# Nanobody design against a Pseudoalteromonas gamma-glutamylcyclotransferase AIG2-like domain-containing protein

Target sequence: MTVYFNLAYGSNMSSNRLLARLPKAKRIGVAMVEGYKLAYHKKGFDDSGKCDAYYTGDKNDILLGVLYQITAEEKAILDQIEGPRYSICNLTVKHESGEHFDAYCYVANTLDHSLLPYDWYLQHVIAGAKEAQLPEHYVTKICQQVTQVDPDSERSQREFLIHKK

Starting nanobody, numbered sequentially along the chain: QVQLVESGGGMVQPGGSLRLSCAASGFTFSDYSMSWVRRAPGKGPEWVSDIGRNGVFVYYADSVKGRFTISRDNAKNTLYLQMNSLKPEDTALYYCVKVEYTDNTRIESWGQGTQVTVSS

The two are predicted to dock like this:
């Protein structure tokens, strides 16, 4: 049976979002990869910036995320959800235990550096980072990302409600 | 109930070394990431370094990379900061800090700090 290790570094870091889409996914824990940094320059179909695993090649740059084990069927679902403006990037990640995993993540193939993420979208990333107990400096950098207001107020309200209890 | 007690500060000449320790109690130390934060005279707090719960992930501010090494000993509930090649600008009160998120609420616990003075 084929399984995949997905590094969720953006809005899917939150277990609420990921498990709603992939109910059989297994959380493996926090993982990191050197030479990448979190960016928000992937051009979304809603005219906003979405997360990207931006390759810099600088060993001082670190991307953090949550590693999930998923089935081939679940990966096919996630590929469809992520859509055609992401490509698969295979990479080795270091788990917080020190173990290395051969994983993959979604990297942007369609960029627009002029776009900002919507405020509700950044809230998904923030919530996931806090849930994962990522380091304070890393969470603070996410919180400082400049956002824009979604002109679709009903979508904005719906998306903010995901994090309410 | 959380207690964080820093030690190991002192006066040192430029180029010298110091090792700071932080004794932790009142919580399960190995479940949490830990930080060093410093406050120079007349300035606000400046983040120095983070370490993950297992000691595997370590992070440094650009101003200290290559000179400072953060570590932890979970069996002794102790956080460390090895500071080498010290500069006058490293003069500050150094704090051990625990930050956690519960239901997305940020909770901070700080020690009293230990003074590091780098001067001729």
């Amino acid at each position: 049976m084929t399984v995949y290790f997905n590094l969720a570094y953006g809005s899917n870091m939150s277990s609420n979002r990921l498990l709603a889409r992939l109910p059989k996914a297994k959380r493996i824990g926090v993982a990191m990869v050197e030479g990448y940094k979190l960016a928000y320059h992937k051009k979304g179909f809603d005219d906003s910036g979405k997360c990207d695993a931006y390759y810099t090649g600088d060993k001082n740059d670190i991307l953090l995320g949550v590693l999930y084990q998923i089935t081939a069927e679940e990966k096919a679902i996630l590929d469809q959800i992520e859509g055609p403006r992401y490509s698969i990037c295979n990479l080795t990640v270091k788990h917080e235990s020190g173990e290395h995993f051969d994983a993959y993540c979604y990297v942007a193939n369609t960029l627009d550096h002029s776009l900002l993420p919507y405020d509700w979208y950044l809230q998904h990333v923030i919530a996931g980072a806090k849930e994962a107990q990522l380091p304070e400096h890393y969470v603070t950098k996410i919180c400082q990302q400049v956002t824009q207001v979604d002109p679709d107020s009903e979508r904005s309200q719906r998306e903010f409600l995901i994090h309410k209890k | 109930q959380v207690q964080l007690v820093e030690s190991g500060g002192g006066m040192v000449q430029p180029g010298g070394s110091l090792r700071l320790s932080c004794a932790a109690s009142g919580f399960t130390f190995s479940d949490y990431s830990m930080s060093w934060v410093r406050r120079a005279p007349g300035k606000g707090p400046e983040w120095v370094s983070d370490i993950g719960r297992n000691g595997v992930f370590v992070y440094y501010a650009d101003s200290v990379k290559g000179r400072f090494t953060i570590s932890r000993d979970n069996a002794k509930n102790t956080l460390y900061l090895q500071m080498n090649s010290l500069k006058p600008e490293d003069t500050a009160l150094y704090y051990c800090v625990k930050v956690e998120y519960t239901d997305n609420t940020r909770i901070e616990s700080w020690g009293q700090g230990t003074q590091v003075t780098v001067s001729s």

All structures and outcomes here came from computational prediction of the interface, with nothing measured in the lab.

## Aromatic residues of CDR2 and CDR3

The first design made the edit F57D in CDR2. In the starting nanobody, which served as the initial baseline, F57 lay against target residues V30, A31, M32, K94, H95 and E96. The edit was predicted to be strongly deleterious, and the nanobody could not be placed on the target with confidence. A short, charged aspartate probably could not cover the nonpolar parts of this patch, and it may have been repelled by target E96.

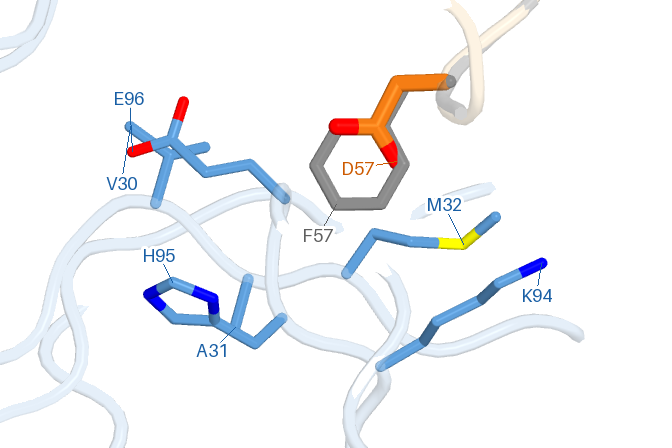
F57D overlaid on the baseline pose near target V30, M32, K94 and E96, with the old side chain in gray, the new one in orange and target residues in blue. Dashes in these pictures mark polar contacts in a single prediction; the discussion ignores those that don't recur across predictions.

The next design paired Y101D with R106W in CDR3. Y101 had rested on target K130 and V139 and made hydrogen bonds to E136 and, through its own backbone, to Q133. R106 had formed a salt bridge with target E136. The pair came out far behind in the prediction, with no reliable binding mode. Removing two polar partners of E136 while bringing an acid near it was a plausible cause, though the edits were not tested separately.

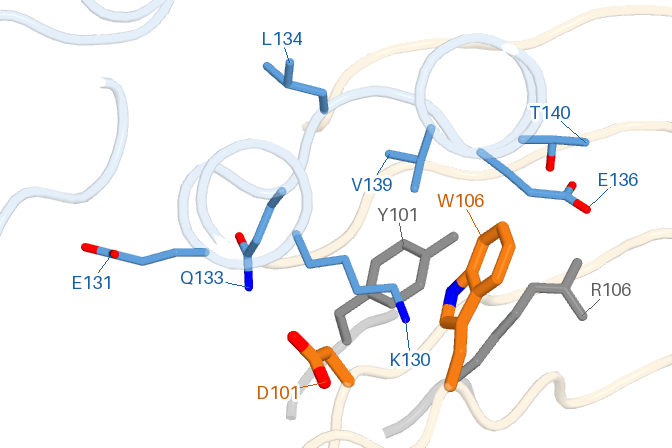
Y101D and R106W, with target K130, Q133, E136 and V139.

Y59K replaced a CDR2 tyrosine that sat against target P135. This edit was expected to reduce affinity sharply, and the modelled complex became uncertain. Aromatic rings pack well against proline, and a flexible, charged lysine was probably a poor substitute for that flat surface.

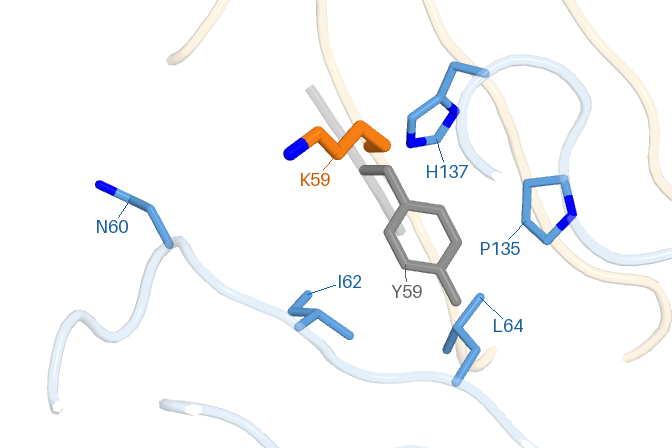
Y59K beside target I62, L64, P135 and H137.

V99F and E100Y were made together in CDR3, where V99 touched target E136 and E100 only grazed target Q133. The predicted effect was positive, and this design became the baseline. F99 kept the contact with E136, while Y100 settled against Q133. Binder R106 gained packing against E136, and binder D50 moved its hydrogen bond from the backbone of target H137 to the side chain. The larger residues may have filled out the interface, but neither could be credited alone.

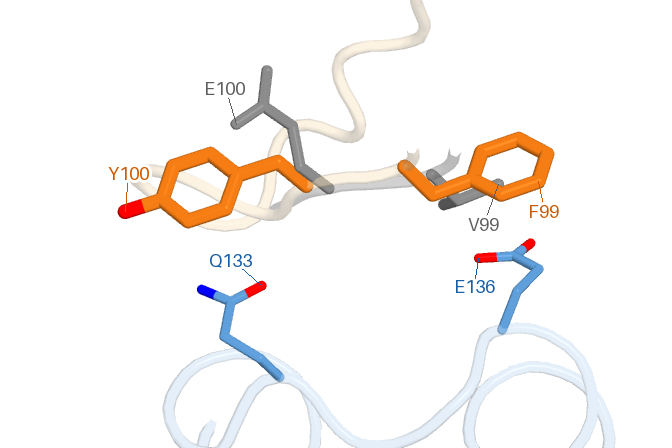
V99F and E100Y, with target Q133 and E136.

F57Y added a hydroxyl to the ring that covered target V30 to M32 and K94 to E96. The design underperformed the new baseline in silico by a wide margin. Y57 kept V30 but otherwise shifted to target L64 and P135. Binder V56 lost target G98, binder Y59 lost a contact with target H137, and the D50 hydrogen bond returned to the H137 backbone. The original site seemed to have no room for the hydroxyl, so the ring moved and disturbed its neighbors.

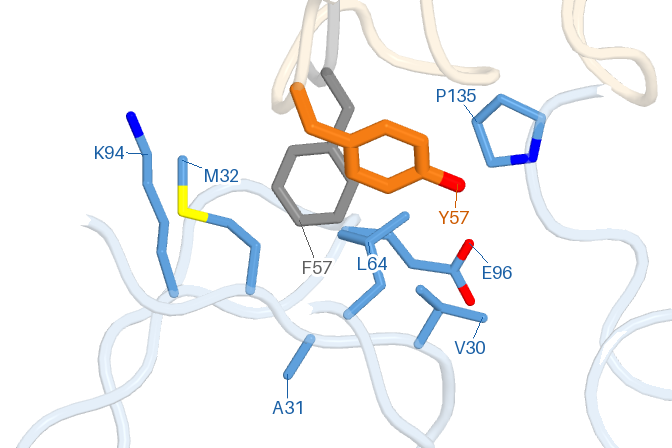
F57Y among target V30, M32, L64, K94, E96 and P135.

## Contacts around target E96 and Q133 to H137

Another design combined S33K in CDR1 with R106H. S33 had made only glancing contact with target Q133, whereas R106 both packed and paired its charge with target E136. The predicted effect was strongly negative, and no dependable pose emerged. Histidine is shorter than arginine and mostly uncharged, so it probably could not keep the salt bridge. The lysine may also have crowded the space near Q133.

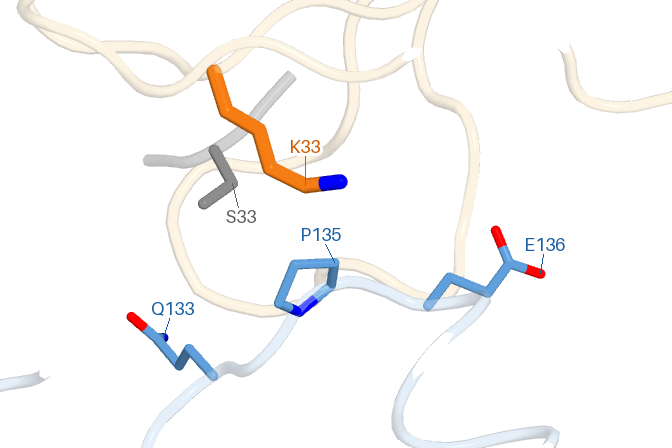
S33K near target Q133, P135 and E136.

R53E, Y100R and Y101R changed the charge of two loops. Binder R53 had formed a salt bridge with target E96 while lying close to target R27. Y100 had leaned on target Q133, and Y101 had engaged target K130, Q133, E136 and V139. The combination was expected to reduce affinity greatly.

The nanobody shifted on the target, leaving E53 and R100 without stable partners and R101 just brushing Q133. Binder D50 lost its packing on P135 and R106 lost E136, while binder K65 reached target N60. An acid facing E96 and the loss of the Y101 ring were both plausible reasons for the shift.

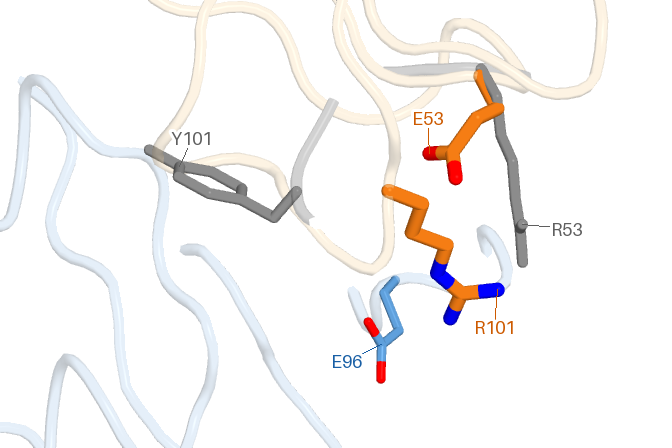
Y101R and R53E with target E96, shown with the baseline nanobody overlaid on this design's pose.

The following design introduced S33N, F99I and Y100E, the last restoring the starting glutamate. In the baseline, S33 skimmed target Q133, F99 lay against target E136 and Y100 lay against Q133. This design came out ahead in the prediction, and all three edits were carried forward. N33 made a hydrogen bond to the Q133 backbone, I99 kept the packing on E136, and E100 touched Q133 only lightly. The new hydrogen bond may have contributed, although no design isolated it. Aromatic rings at positions 99 and 100 were evidently dispensable in this setting.

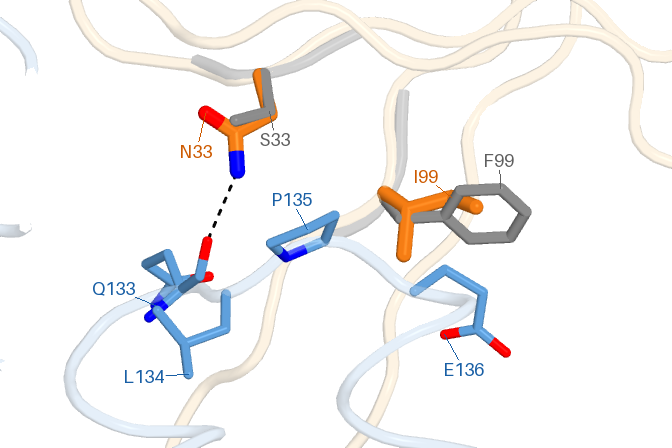
S33N and F99I along target Q133 to E136.

D50H and E100Q each removed a negative charge. D50 had sat against target P135 and hydrogen-bonded to H137, while E100 had little contact with Q133. Together they were predicted to be highly deleterious, and the nanobody's position was left unresolved. D50H was the likelier cause because that position had more to lose, and a bulkier ring may not reproduce the carboxylate's fit to H137.

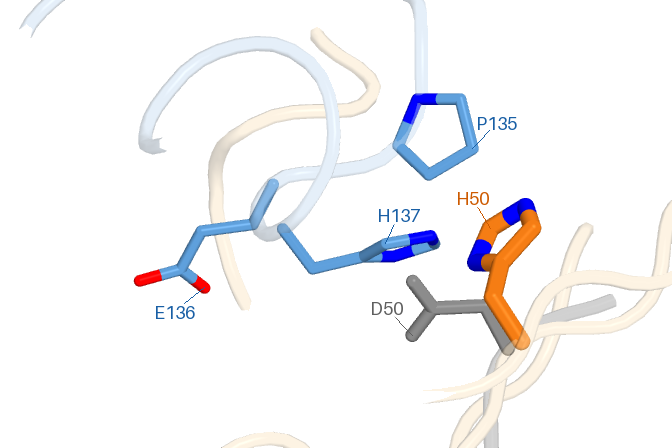
D50H beside target P135, E136 and H137.

N33H, Y101L and N104R came next. N33 had bonded to the backbone of target Q133, Y101 had spanned target K130, Q133, E136 and V139, and the N104 backbone had bonded to K130. The design fell far behind in the prediction and gave no trustworthy complex. Leucine cannot supply tyrosine's side-chain hydrogen bond, and an arginine near K130 would bring like charges together. Either could have mattered, as could replacing N33.

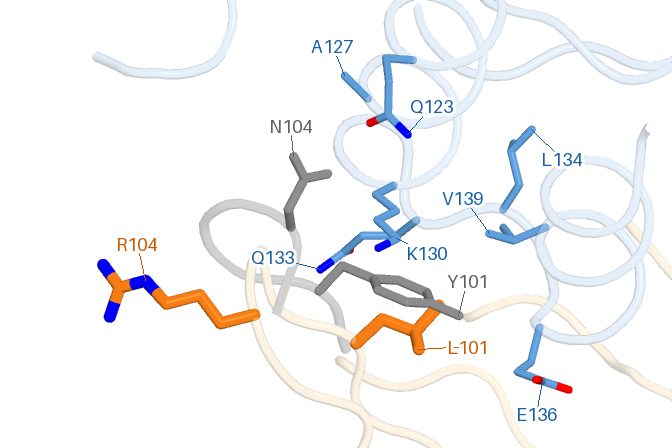
Y101L and N104R, with target A127, K130, Q133, E136 and V139.

Y59N put a small amide in place of the ring that now touched both target P135 and H137. Affinity was expected to be much reduced, and no pose could be assigned with confidence. Taken with Y59K, this suggested that the site needed a broad packing surface, which hydrogen-bonding ability alone could not replace.

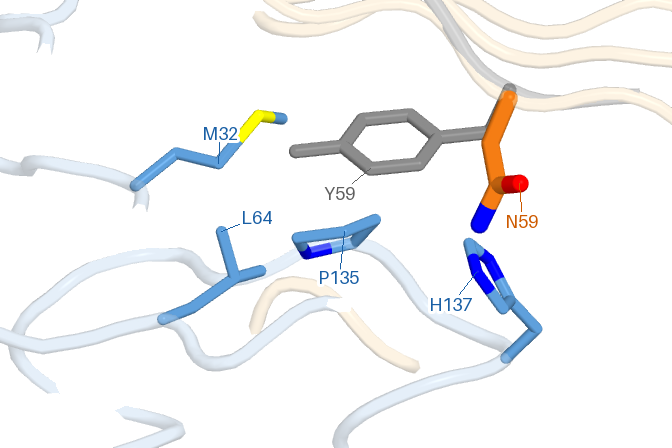
Y59N overlaid on the baseline pose near target M32, L64, P135 and H137.

## CDR1 and the CDR2 face

Y32H changed a CDR1 residue that had no consistent contact with the target. The design outperformed the baseline in silico and replaced it. H32 made no consistent contact either, and binder V56 lost its packing against target S97. The contacts did not explain the gain.

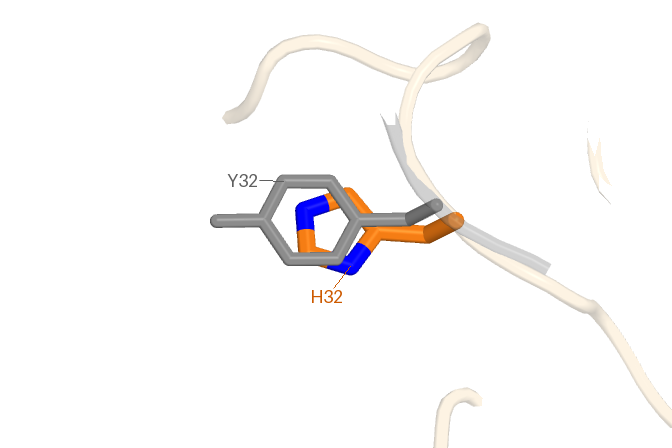
Y32H, with no target residue close enough to be drawn.

F57E placed a glutamate where the phenylalanine met target A31, M32, K94, H95 and E96. The predicted effect was negative and large, with no well-defined binding mode. As with aspartate, burying a charge near E96 was probably costly, even with K94 nearby. Since tyrosine had also fared poorly, the site appeared to prefer a wholly nonpolar ring.

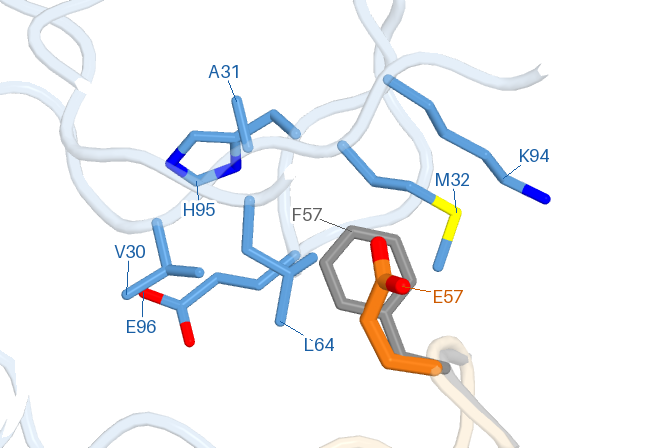
F57E overlaid on the baseline pose near target A31, M32, K94, H95 and E96.

The reversion H32Y was then combined with N54G and I99T. H32 had no regular partner, N54 had packed against target E96 and bonded to its backbone, and I99 had rested on target E136. This design underperformed badly in silico. Y32 still had no partner, G54 and T99 kept only faint contact with E96 and E136 respectively, and binder Y59 lost a contact with target M32. The smaller side chains probably loosened both patches, and the reversion undid an edit that had helped on its own.

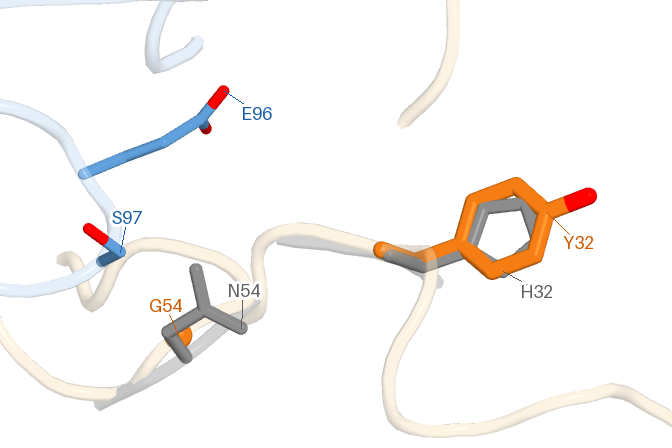
N54G and H32Y, with target E96 and S97.

## Binder Y101 and the surrounding interface

One design carried Y59F, I99E and Y101R. By this point Y59 touched target M32, I62, L64, P135 and H137. I99 lay against target E136, and Y101 retained its contacts with K130, Q133, E136 and V139. The set was predicted to be strongly deleterious.

F59 kept I62, L64 and P135 but lost M32 and H137. E99 packed against E136 and bonded to its backbone, which put two acids close together. R101 formed a salt bridge with E136 but lay against the positive K130 and no longer reached V139 or Q133. Binder D50 lost its bond to the H137 side chain, while F57 and R106 gained packing on target L64 and E136 respectively. Charge repulsion and lost contacts probably outweighed the new interactions.

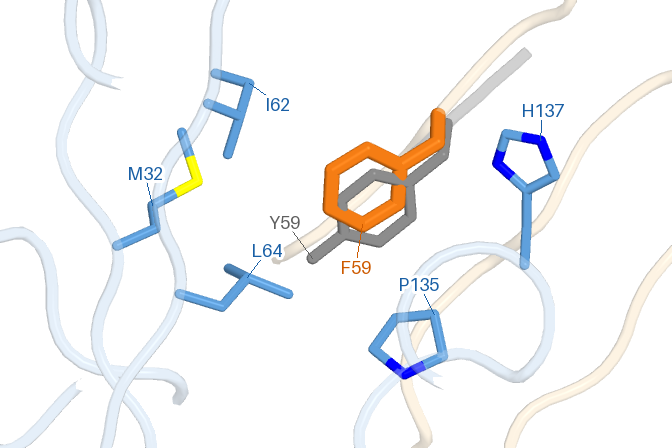
Y59F among target M32, I62, L64, P135 and H137.

V56G, Y101H and N104F were tried together. V56 had covered target K94, E96 and G98, Y101 had bridged target K130, Q133, E136 and V139, and N104 now only brushed target A127 and K130. The design came out far behind in the prediction, without a credible placement on the target. Glycine left no side chain to pack, and histidine may have been too short to bridge as tyrosine did. The share of each edit remained unknown.

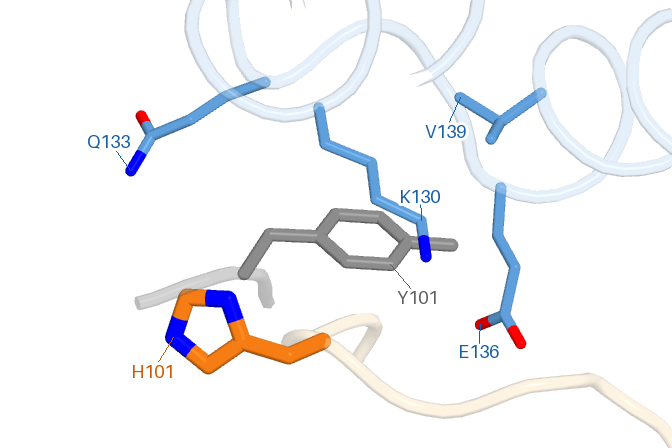
Y101H, with target K130, Q133, E136 and V139.

E100L, Y101G and N104V all fell within CDR3. E100 had lightly touched target Q133, and N104 had done the same at A127 and K130, while Y101 held its contacts from K130 to V139. These edits were expected to reduce affinity substantially, and the bound arrangement could not be modelled reliably. Removing the Y101 side chain was the most plausible cause, since the other two residues had contributed little contact.

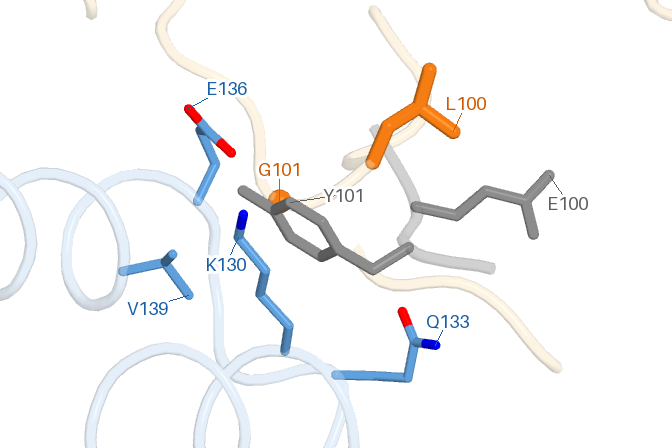
Y101G and E100L overlaid on the baseline pose near target K130, Q133, E136 and V139.

## The whole interface

The best design was the baseline established by Y32H. It differed from the starting nanobody by Y32H, S33N and V99I, came out far ahead of it in the prediction, and had a confidently modelled interface.

Final sequence: QVQLVESGGGMVQPGGSLRLSCAASGFTFSDHNMSWVRRAPGKGPEWVSDIGRNGVFVYYADSVKGRFTISRDNAKNTLYLQMNSLKPEDTALYYCVKIEYTDNTRIESWGQGTQVTVSS

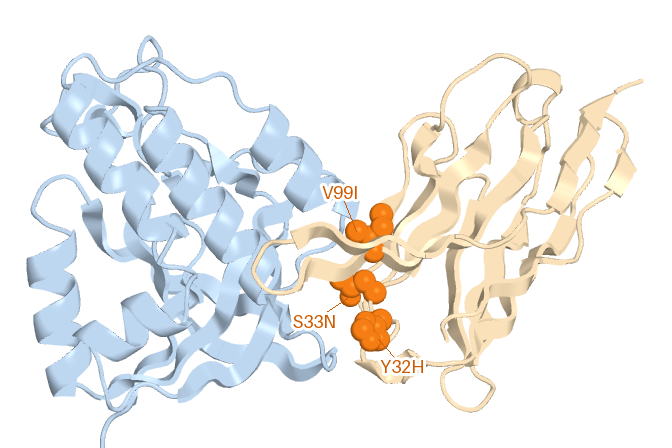
The final complex, with the target in pale blue, the nanobody in pale orange and side chains that differ from the start as orange spheres.

The predictions favored a binder built around three aromatic residues. Position 57 called for phenylalanine against target A31, M32 and K94 to E96, and position 59 for tyrosine over the patch around target L64, P135 and H137. Single edits supported both preferences. Position 101 favored tyrosine, which packed against target K130 and V139 while bonding to E136. Every design that replaced it fell far behind, though each also carried other edits.

Around these rings, the favored binder kept D50 bonded to target H137, R53 and N54 at target E96, and R106 paired with target E136. It also had an asparagine at position 33 to reach the Q133 backbone, and nonpolar side chains at 56 and 99. Histidine was preferred to tyrosine at 32 without a visible contact, and position 100 accepted glutamate or tyrosine in different settings. The predictions argued against an acid or an added hydroxyl at 57, and against lysine or asparagine at 59. With less certainty, because the edits came in groups, they also argued against shrinking the side chains at 54, 56 and 101 or placing like charges beside target E96, K130 and E136.